The target was the ubiquinol-cytochrome c reductase iron-sulfur subunit from Alcanivorax.

Its sequence: MALEEHSGELRDPDSDVNQQPDYARNAVRSIRDDIFVAVGICTHLGCVPNYEPDGRAEVKHALFFCPCHGSKFDLAGRVFKGVPAPTNLIIPPHQYLGNNVLEIGSDATTS

The starting antibody Fv, with heavy (HC) and light (LC) chains each numbered sequentially: VH: EVQLVESGGGLMRPGGSLKLSCAASGFTFSLSSFSWVRQTPEKRLEWVAYIHIMGYRKYYADTEKGRFTISRDNAKNTLYLQLSSLKIEDTAMYYCVRYPVNGTPETYWGQGTSVTVSS VL: DIKMTQSPSSMYASLGERVTFTCKASQDIKDVVSWFQQRPGKSPKTLIYRSSYLADGVPSRFSGSGSGQDYSLTISSLEYEDMGVYFCLQEWDIVGTFGGGTKLELK

Backbone model:
């Protein structure tokens, strides 16, 4: 499903609030469009969102849903309107060391 | 076993400053979020501050904005609350609270540390 | 900014009675409310989150309901260990607001 089809339902569809490194400030919030890397902790009060492939809470497509207070995030970790979480999920610093290695917690951009 | 141990409370005059500590053990501190919650002499509960995992974001009650600073030292497994410009209304038992616990919206509370502000 | 008005401030009830606590929010909080129990001499414990979901290990005699601005907690049949103070908390704001509490005592 194209992530842009639901941008009108999102609180911050363009990721204007800095919850990601600059290289992940794009529609898929990723370096590679086939791998999504995020901190799996709800930006509301720190519960763990669940992957819901069949939808949840009036959303009929796959999303991340936090069961603690009902916050919803799309598959790029962008938060929906009308939920208590204030920001998109955090994308940590990360980088690919060749095609087979993903390093999380640091990247090539240090200054 | 999970433990949260607050310290640093005491008797203060209005306008004073105090730093509360909460030593944590028995769980992965850096993957947990924390709050400071206080209980007044009238037994009312007031959520004072919240700090997200690893300190990415901090949030404060409007009435405490600018006077209190929540912080964490993940290497020492310690949560802090810096109280400044103390008022008589800040008199309370201050609790360190782990929230959420194990991915559920449960709370785990320490024993509290007492702060009394009087002239 | 969101105020939680909790009533009554205290109540007396007998074992086996149905007991209901109420909270009113100053605005729609879309079910983002928790209920806490504080037994004498103990720290508060979460009973209900997101208006109607039981926290782990909470007995099924506790239930929560409500929507919009009006929320309630019910004990279907009061037991001796249910004595204490009950608080609601809005968590729509990251730093939420507690209600004033309701003290529950046995007759």
């Amino acid at each position: 499903m194209a992530l842009e089809e639901h941008s009108g339902e999102l609180r911050d569809p363009d990721s204007d609030v800095n919850q990601q490194p600059d290289y992940a400030r794009n529609a898929v919030r990723s370096i590679r469009d086939d791998i999504f890397v995020a901190v799996g902790i709800c930006t509301h009060l720190g519960c763990v969102p669940n992957y819901e492939p069949d939808g949840r809470a009036e959303v009929k497509h796959a999303l991340f849903f936090c069961p603690c207070h009902g916050s919803k995030f799309d598959l790029a970790g962008r938060v929906f309107k009308g939920v208590p979480a204030p920001t998109n999920l955090i994308i940590p610093p990360h980088q690919y060391l060749g095609n087979n290695v993903l390093e999380i917690g640091s990247d090539a951009t240090t200054s | 076993e999970v433990q949260l141990v607050e310290s640093g409370g005491g008797l203060m005059r209005p306008g004073g400053s105090l730093k509360l500590s909460c030593a944590a053990s028995g769980f992965t501190f850096s993957l947990s979020s924390f709050s400071w919650v206080r209980q007044t002499p009238e037994k009312r509960l007031e959520w004072v501050a919240y700090i997200h995992i690893m300190g990415y974001r901090k949030y404060y009650a409007d009435t405490e904005k600018g006077r209190f600073t929540i912080s964490r030292d993940n290497a020492k497994n310690t949560l802090y609350l810096q109280l400044s410009s103390l008022k008589i209304e800040d008199t309370a038992m201050y609790y360190c609270v782990r929230y959420p616990v194990n991915g559920t919206p449960e709370t785990y509370w320490g024993q509290g540390t007492s702060v009394t502000v009087s002239s | 900014d969101i105020k939680m008005t909790q009533s009554p401030s205290s109540m007396y009830a007998s074992l086996g009675e149905r007991v209901t606590f109420t909270c009113k929010a100053s605005q729609d909080i879309k079910d983002v409310v928790s209920w806490f129990q504080q037994r004498p001499g103990k720290s508060p414990k979460t009973l209900i989150y997101r208006s109607s979901y039981l926290a782990d290990g909470v007995p099924s005699r506790f239930s929560g309901s409500g929507s919009g601005q009006d929320y309630s907690l019910t004990i279907s049949s009061l037991e001796y260990e249910d004595m204490g103070v009950y608080f609601c908390l809005q968590e729509w704001d990251i730093v939420g607001t507690f209600g004033g509490g309701t003290k529950l005592e046995l007759k």

Every structure and every change in binding described here was computed, and none was measured.

## Variant 1

We began with HC V101→P + LC R50→M. The valine had no stable contact. The arginine lay against target C68 and H69 and hydrogen-bonded to the P67 backbone, but sat near target R56.

Predicted affinity increased, and this became the incumbent, the design on which further substitutions were made. The methionine kept the C68 and H69 packing, while the proline grazed target I41 and G46 through V48. Relief of charge repulsion may have helped, as may a stiffer loop.

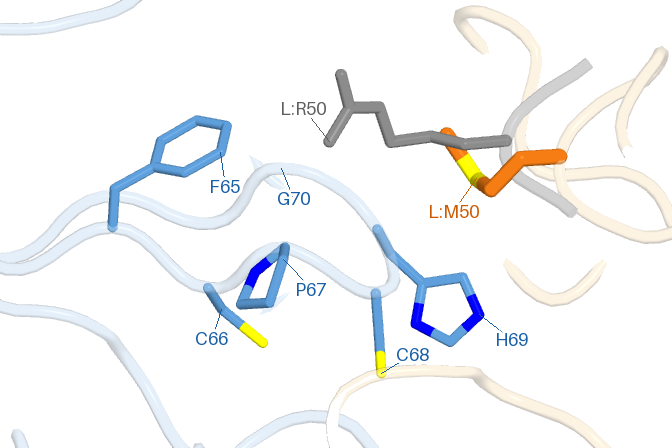
LC R50→M beside target P67, C68 and H69, with the old side chain gray, the new one orange and target residues blue. The close-ups each come from a single predicted structure, whose polar contacts are dashed; the discussion ignores those that don't recur across predictions.

## Variant 2

Next came HC P101→L + LC E91→D. The proline only skimmed the target, while the glutamate rested on target L45 and bonded through its backbone to H44.

Computed binding went down. Yet the leucine packed against target C47 and V48, and the aspartate kept the glutamate's contacts, so the contacts offered no clear explanation.

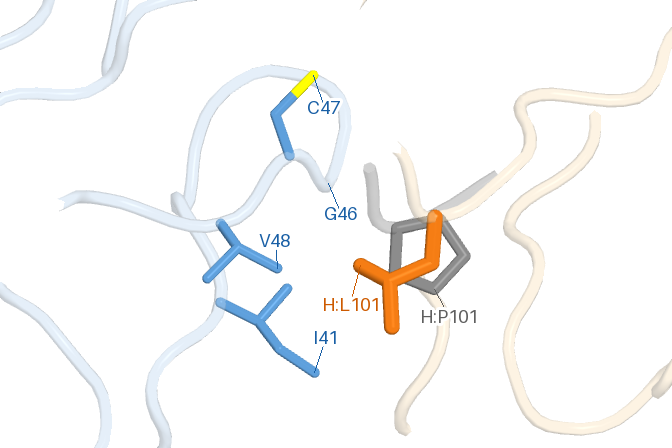
HC P101→L near target I41, G46, C47 and V48.

## Variant 3

HC Y50→Q + LC V32→M replaced a tyrosine that covered target L45 and bonded to the H44 backbone, and a valine lying against target H69.

The pair underperformed badly in silico. No reliable bound arrangement emerged, so there were no new contacts to interpret. Losing the ring or crowding H69 could each have been responsible.

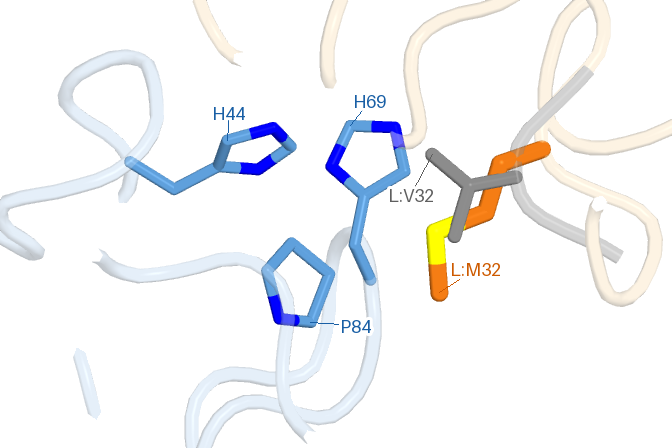
LC V32→M with target H44, H69 and P84.

## Variant 4

In HC Y99→R + LC E91→D, both original residues leaned on target L45, and the glutamate's backbone also bonded to H44.

Predicted affinity decreased, although both replacements still reached L45. A charged arginine was probably a poor neighbor for that leucine, but the shorter aspartate, now present in two setbacks, was also a suspect.

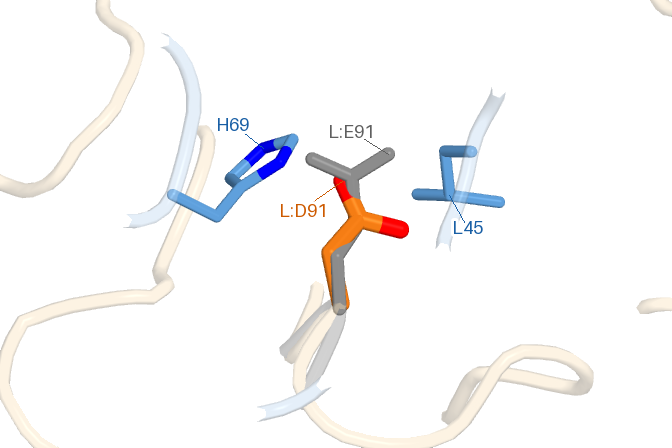
LC E91→D beside target L45 and H69.

## Variant 5

HC R57→N + HC G103→K changed an arginine hydrogen-bonded to target Q19 and a glycine that just brushed target P67 and C68.

Computed binding went up sharply, giving us a new incumbent. The asparagine preserved the Q19 bond. The lysine lay across target V48 and P67, bonding to N50 and the V48 backbone, and neighboring HC N102 paired backbone to backbone with V48. Lysine's greasy stem and polar tip seemed well matched to this mixed surface, though the asparagine may have contributed.

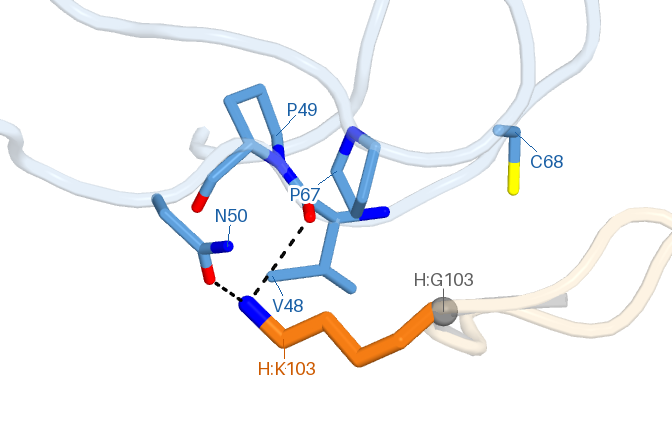
HC G103→K with target V48, P49, N50, P67 and C68.

## Variant 6

Then came HC L31→F + HC H52→L. The leucine had made glancing contact with target I41, and the histidine had rested on target T43.

Predicted affinity was essentially unchanged, and the incumbent stayed. Each replacement reproduced its predecessor's contact, suggesting some tolerance at both positions.

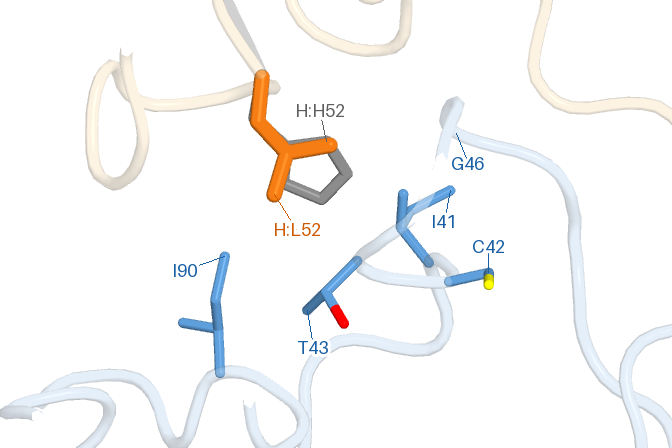
HC H52→L among target I41, C42, T43 and I90.

## Variant 7

HC N102→D + HC K103→G altered the asparagine paired with the target's V48 backbone and the lysine that engaged V48, N50 and P67.

This was predicted to impair binding. The aspartate found no lasting partner, and the glycine only grazed target P67 and C68. HC P101 took over the backbone pairing with V48, apparently without making up for what was lost.

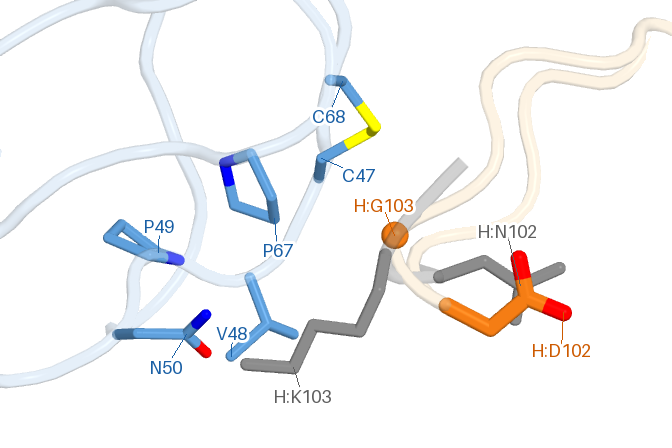
HC N102→D + HC K103→G beside target V48, N50, P67 and C68.

## Variant 8

With HC S33→D + HC Y59→H, we came to a serine lightly touching target L45 and G46, and a tyrosine set against target P86.

The variant underperformed the incumbent in silico. The aspartate gained a bond to the G46 backbone, but the histidine scarcely reached P86. Weaker packing on that proline, or the cost of burying a charge, may have outweighed the new bond.

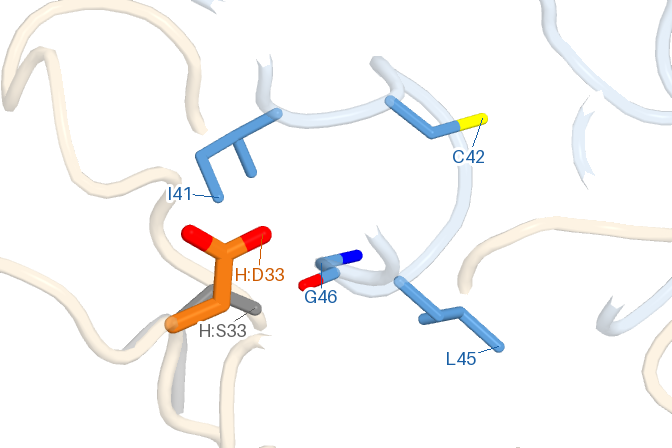
HC S33→D near target I41, C42, L45 and G46.

## Variant 9

HC M54→F + HC N102→G replaced a methionine touching target I90 and the asparagine whose backbone paired with target V48.

Computed binding held about level, and neither substitution was kept. The phenylalanine lost steady contact, while the glycine retained the V48 pairing, as one might expect of a bond that uses no side chain.

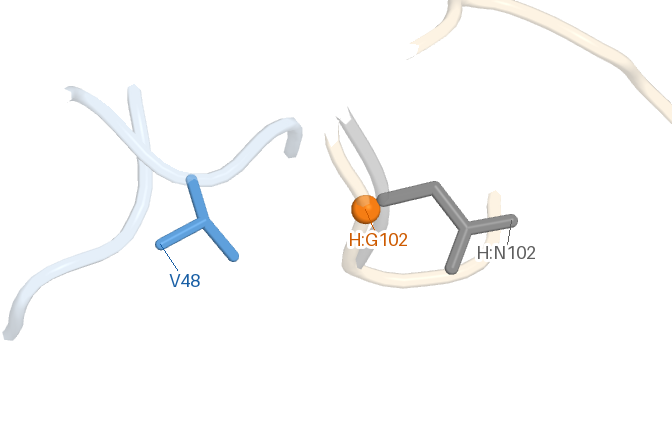
HC N102→G next to target V48.

## Variant 10

Before HC T104→R + LC V32→Y, the threonine skimmed target C47 and C68, and the valine sat against target H69.

Predicted affinity decreased. The arginine remained peripheral, while the tyrosine contacted H69 and P84 and bonded to the H69 backbone. However, LC E91 lost its packing on target L45, and LC W92 on target V83. The larger ring may have gained its contacts at its neighbors' expense.

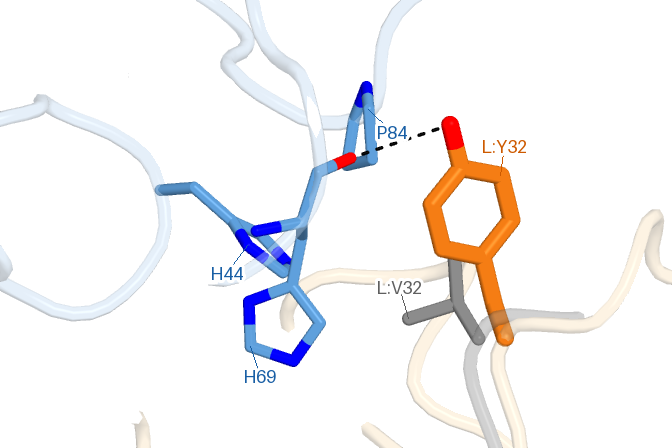
LC V32→Y with target H44, H69 and P84.

## Variant 11

LC V32→Y + LC I94→V again changed the valine on target H69, this time along with an isoleucine touching target H44 and P86.

Computed binding went down. The new valine kept the isoleucine's partners, and the tyrosine made the same contacts as before, with LC E91 again coming off target L45. That repetition pointed toward excess bulk at LC 32, although the tyrosine was never tested alone.

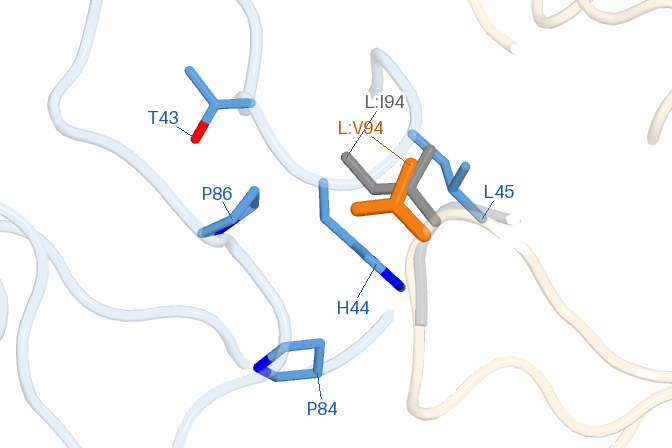
LC I94→V near target H44, L45 and P86.

## Variant 12

HC S33→A + HC P101→L involved two lightly engaged residues, the serine near target L45 and G46 and the proline near target I41, G46 and V48.

In silico, the combination underperformed. The alanine had no stable contact. The leucine packed against I41 and V48, but HC K103 lost its bond to the V48 backbone. Proline may have mattered more for loop shape than for direct contact.

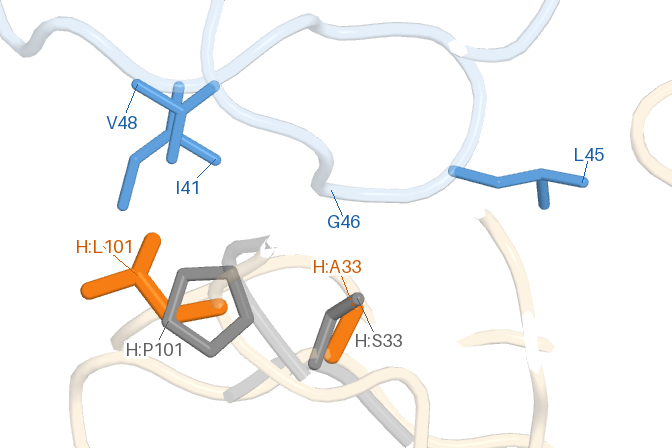
HC S33→A + HC P101→L with target I41, L45, G46 and V48.

## Variant 13

HC P105→M + LC W92→Y exchanged a proline seated on target C68 and H69 and a tryptophan spanning target G82, V83 and P84.

Predicted affinity decreased steeply. The methionine additionally reached target L45 and C47, and the tyrosine traded packing on G82 for a bond to its backbone. Meanwhile, HC N102 and HC K103 lost their bonds to target V48. A displaced loop, a smaller aromatic surface, or both could explain the drop.

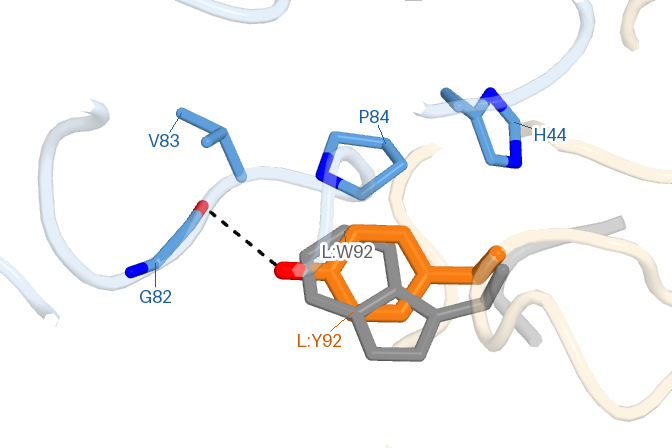
LC W92→Y beside target G82, V83 and P84.

## Variant 14

In HC Y50→F + HC P101→T, the tyrosine had rested on target L45, and the proline had brushed target I41, G46 and V48.

These substitutions were predicted to impair binding. The phenylalanine still met L45 and the threonine grazed target C47 and C68, but the antibody shifted, separating HC N57 from target Q19 and HC Y59 from target P86. Either the hydroxyl or the proline's rigidity may have helped hold the orientation.

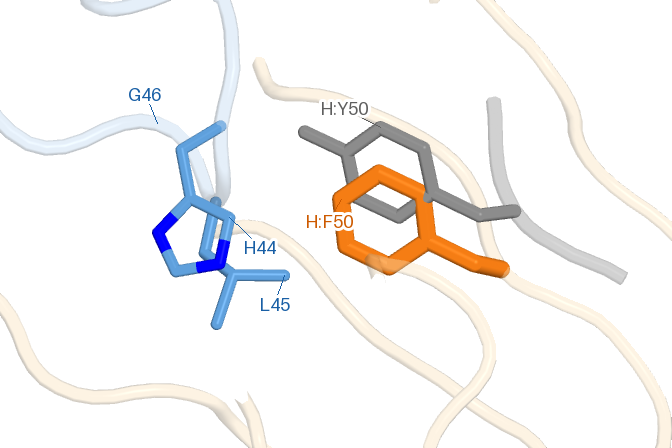
HC Y50→F with target H44, L45 and G46.

## Variant 15

HC M54→F + HC K103→G removed the methionine on target I90 and the lysine spanning target V48, N50 and P67.

Computed binding went down. The phenylalanine merely skimmed target V39, and the glycine P67 and C68. Because the same phenylalanine had been tolerated in variant 9, losing the lysine was the likelier cause.

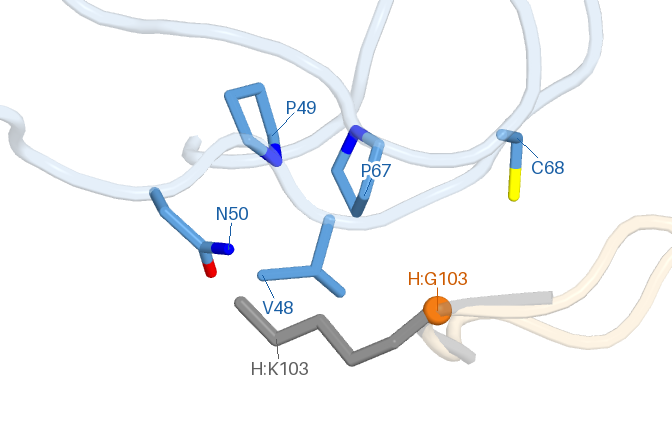
HC K103→G near target V48, N50, P67 and C68.

## Variant 16

HC T104→Y + HC P105→S changed adjacent residues, a threonine at the fringe of target C47 and C68 and the proline against target C68 and H69.

This variant underperformed by a wide margin in silico. The tyrosine packed against target P67 and C68 and the serine bonded to H69, but the bonds from HC N102 and HC K103 to target V48 disappeared. As in variant 13, replacing the proline may have unsettled the loop.

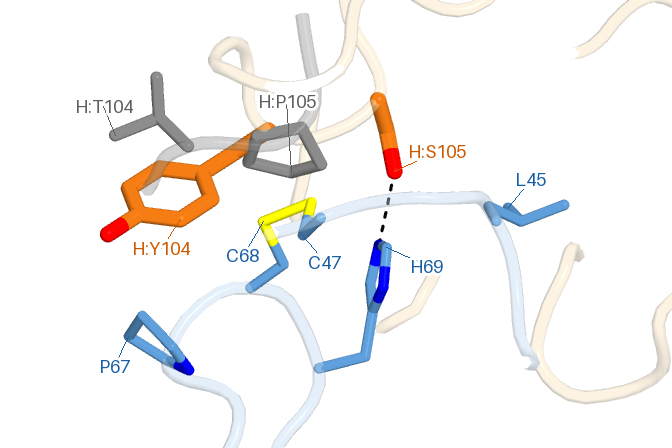
HC T104→Y + HC P105→S beside target C47, P67, C68 and H69.

## Variant 17

HC Y99→L + HC T104→Q replaced a tyrosine lying on target L45 and that same threonine near target C47 and C68.

The pair was predicted to impair binding severely. The leucine hardly reached L45, the glutamine only brushed C68, and HC N102 and HC K103 let go of target V48. The aromatic ring may have both covered L45 and supported the loop, though the threonine's role could not be separated.

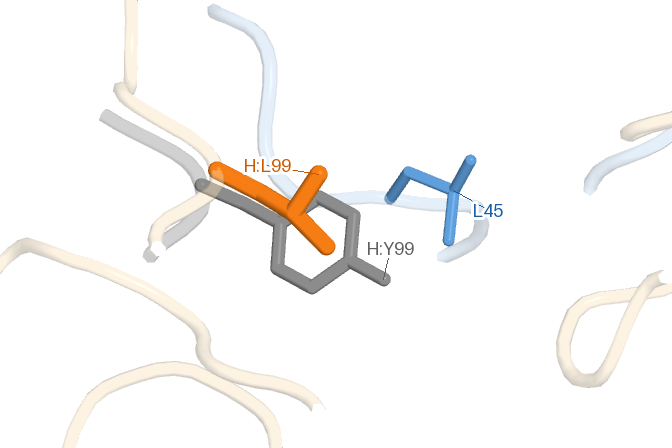
HC Y99→L next to target L45.

## Variant 18

HC S33→V + HC N57→P changed the serine skimming target L45 and G46 and the asparagine bonded to target Q19.

Predicted affinity increased, and this became the incumbent. The valine packed against G46, while the proline gave up the hydrogen bond and lightly touched target Q19, T87 and I90. HC Y50 and HC H52 gained bonds to the target backbone at T43 and I41, respectively. A snugger fit or a stiffer loop may have positioned them better.

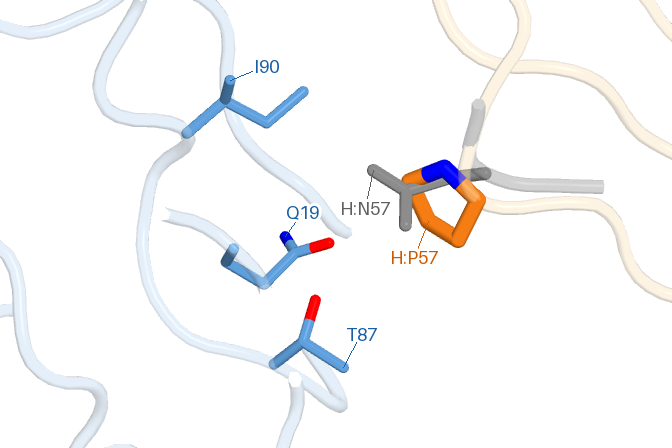
HC N57→P with target Q19, T87 and I90.

## What the predictions favored

Variant 18 was the best design overall and far outperformed the start in silico. It carried HC S33→V + HC R57→P + HC V101→P + HC G103→K + LC R50→M.

Its sequence: VH: EVQLVESGGGLMRPGGSLKLSCAASGFTFSLSVFSWVRQTPEKRLEWVAYIHIMGYPKYYADTEKGRFTISRDNAKNTLYLQLSSLKIEDTAMYYCVRYPPNKTPETYWGQGTSVTVSS VL: DIKMTQSPSSMYASLGERVTFTCKASQDIKDVVSWFQQRPGKSPKTLIYMSSYLADGVPSRFSGSGSGQDYSLTISSLEYEDMGVYFCLQEWDIVGTFGGGTKLELK

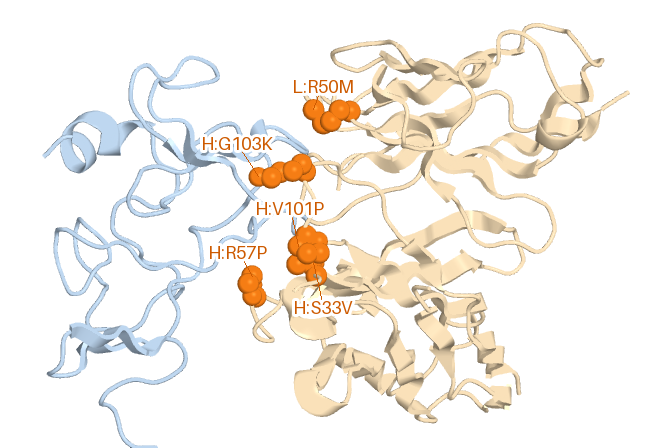
The final complex, with the target pale blue, the binder pale orange and side chains that differ from the start as orange spheres.

Substitutions always came in pairs, so preferences at single positions remained inferences. Around target L45, the predictions favored tyrosines at HC 50 and HC 99, with glutamate rather than aspartate at LC 91. Nearby, a small branched valine at HC 33 suited target G46, and HC H52 bonded to the target backbone, though leucine had been tolerated there.

Hydrophobic and aromatic side chains covered the flanks. LC W92 lay over target G82 through P84, LC I94 and HC Y59 met target P86, HC I53 met target V39 and I41, and HC Y56 met target I90. Beside target H69, the preference was for a compact valine at LC 32 and an uncharged methionine at LC 50.

In the third HC loop, the predictions favored lysine at 103, reaching target V48, N50 and P67, framed by prolines at HC 101 and HC 105. They argued against replacing those prolines, enlarging LC 32, or giving up the aromatic rings around target L45. Above all, new contacts did not rescue computed binding when the loop lost its hydrogen bonds to the target's V48 backbone.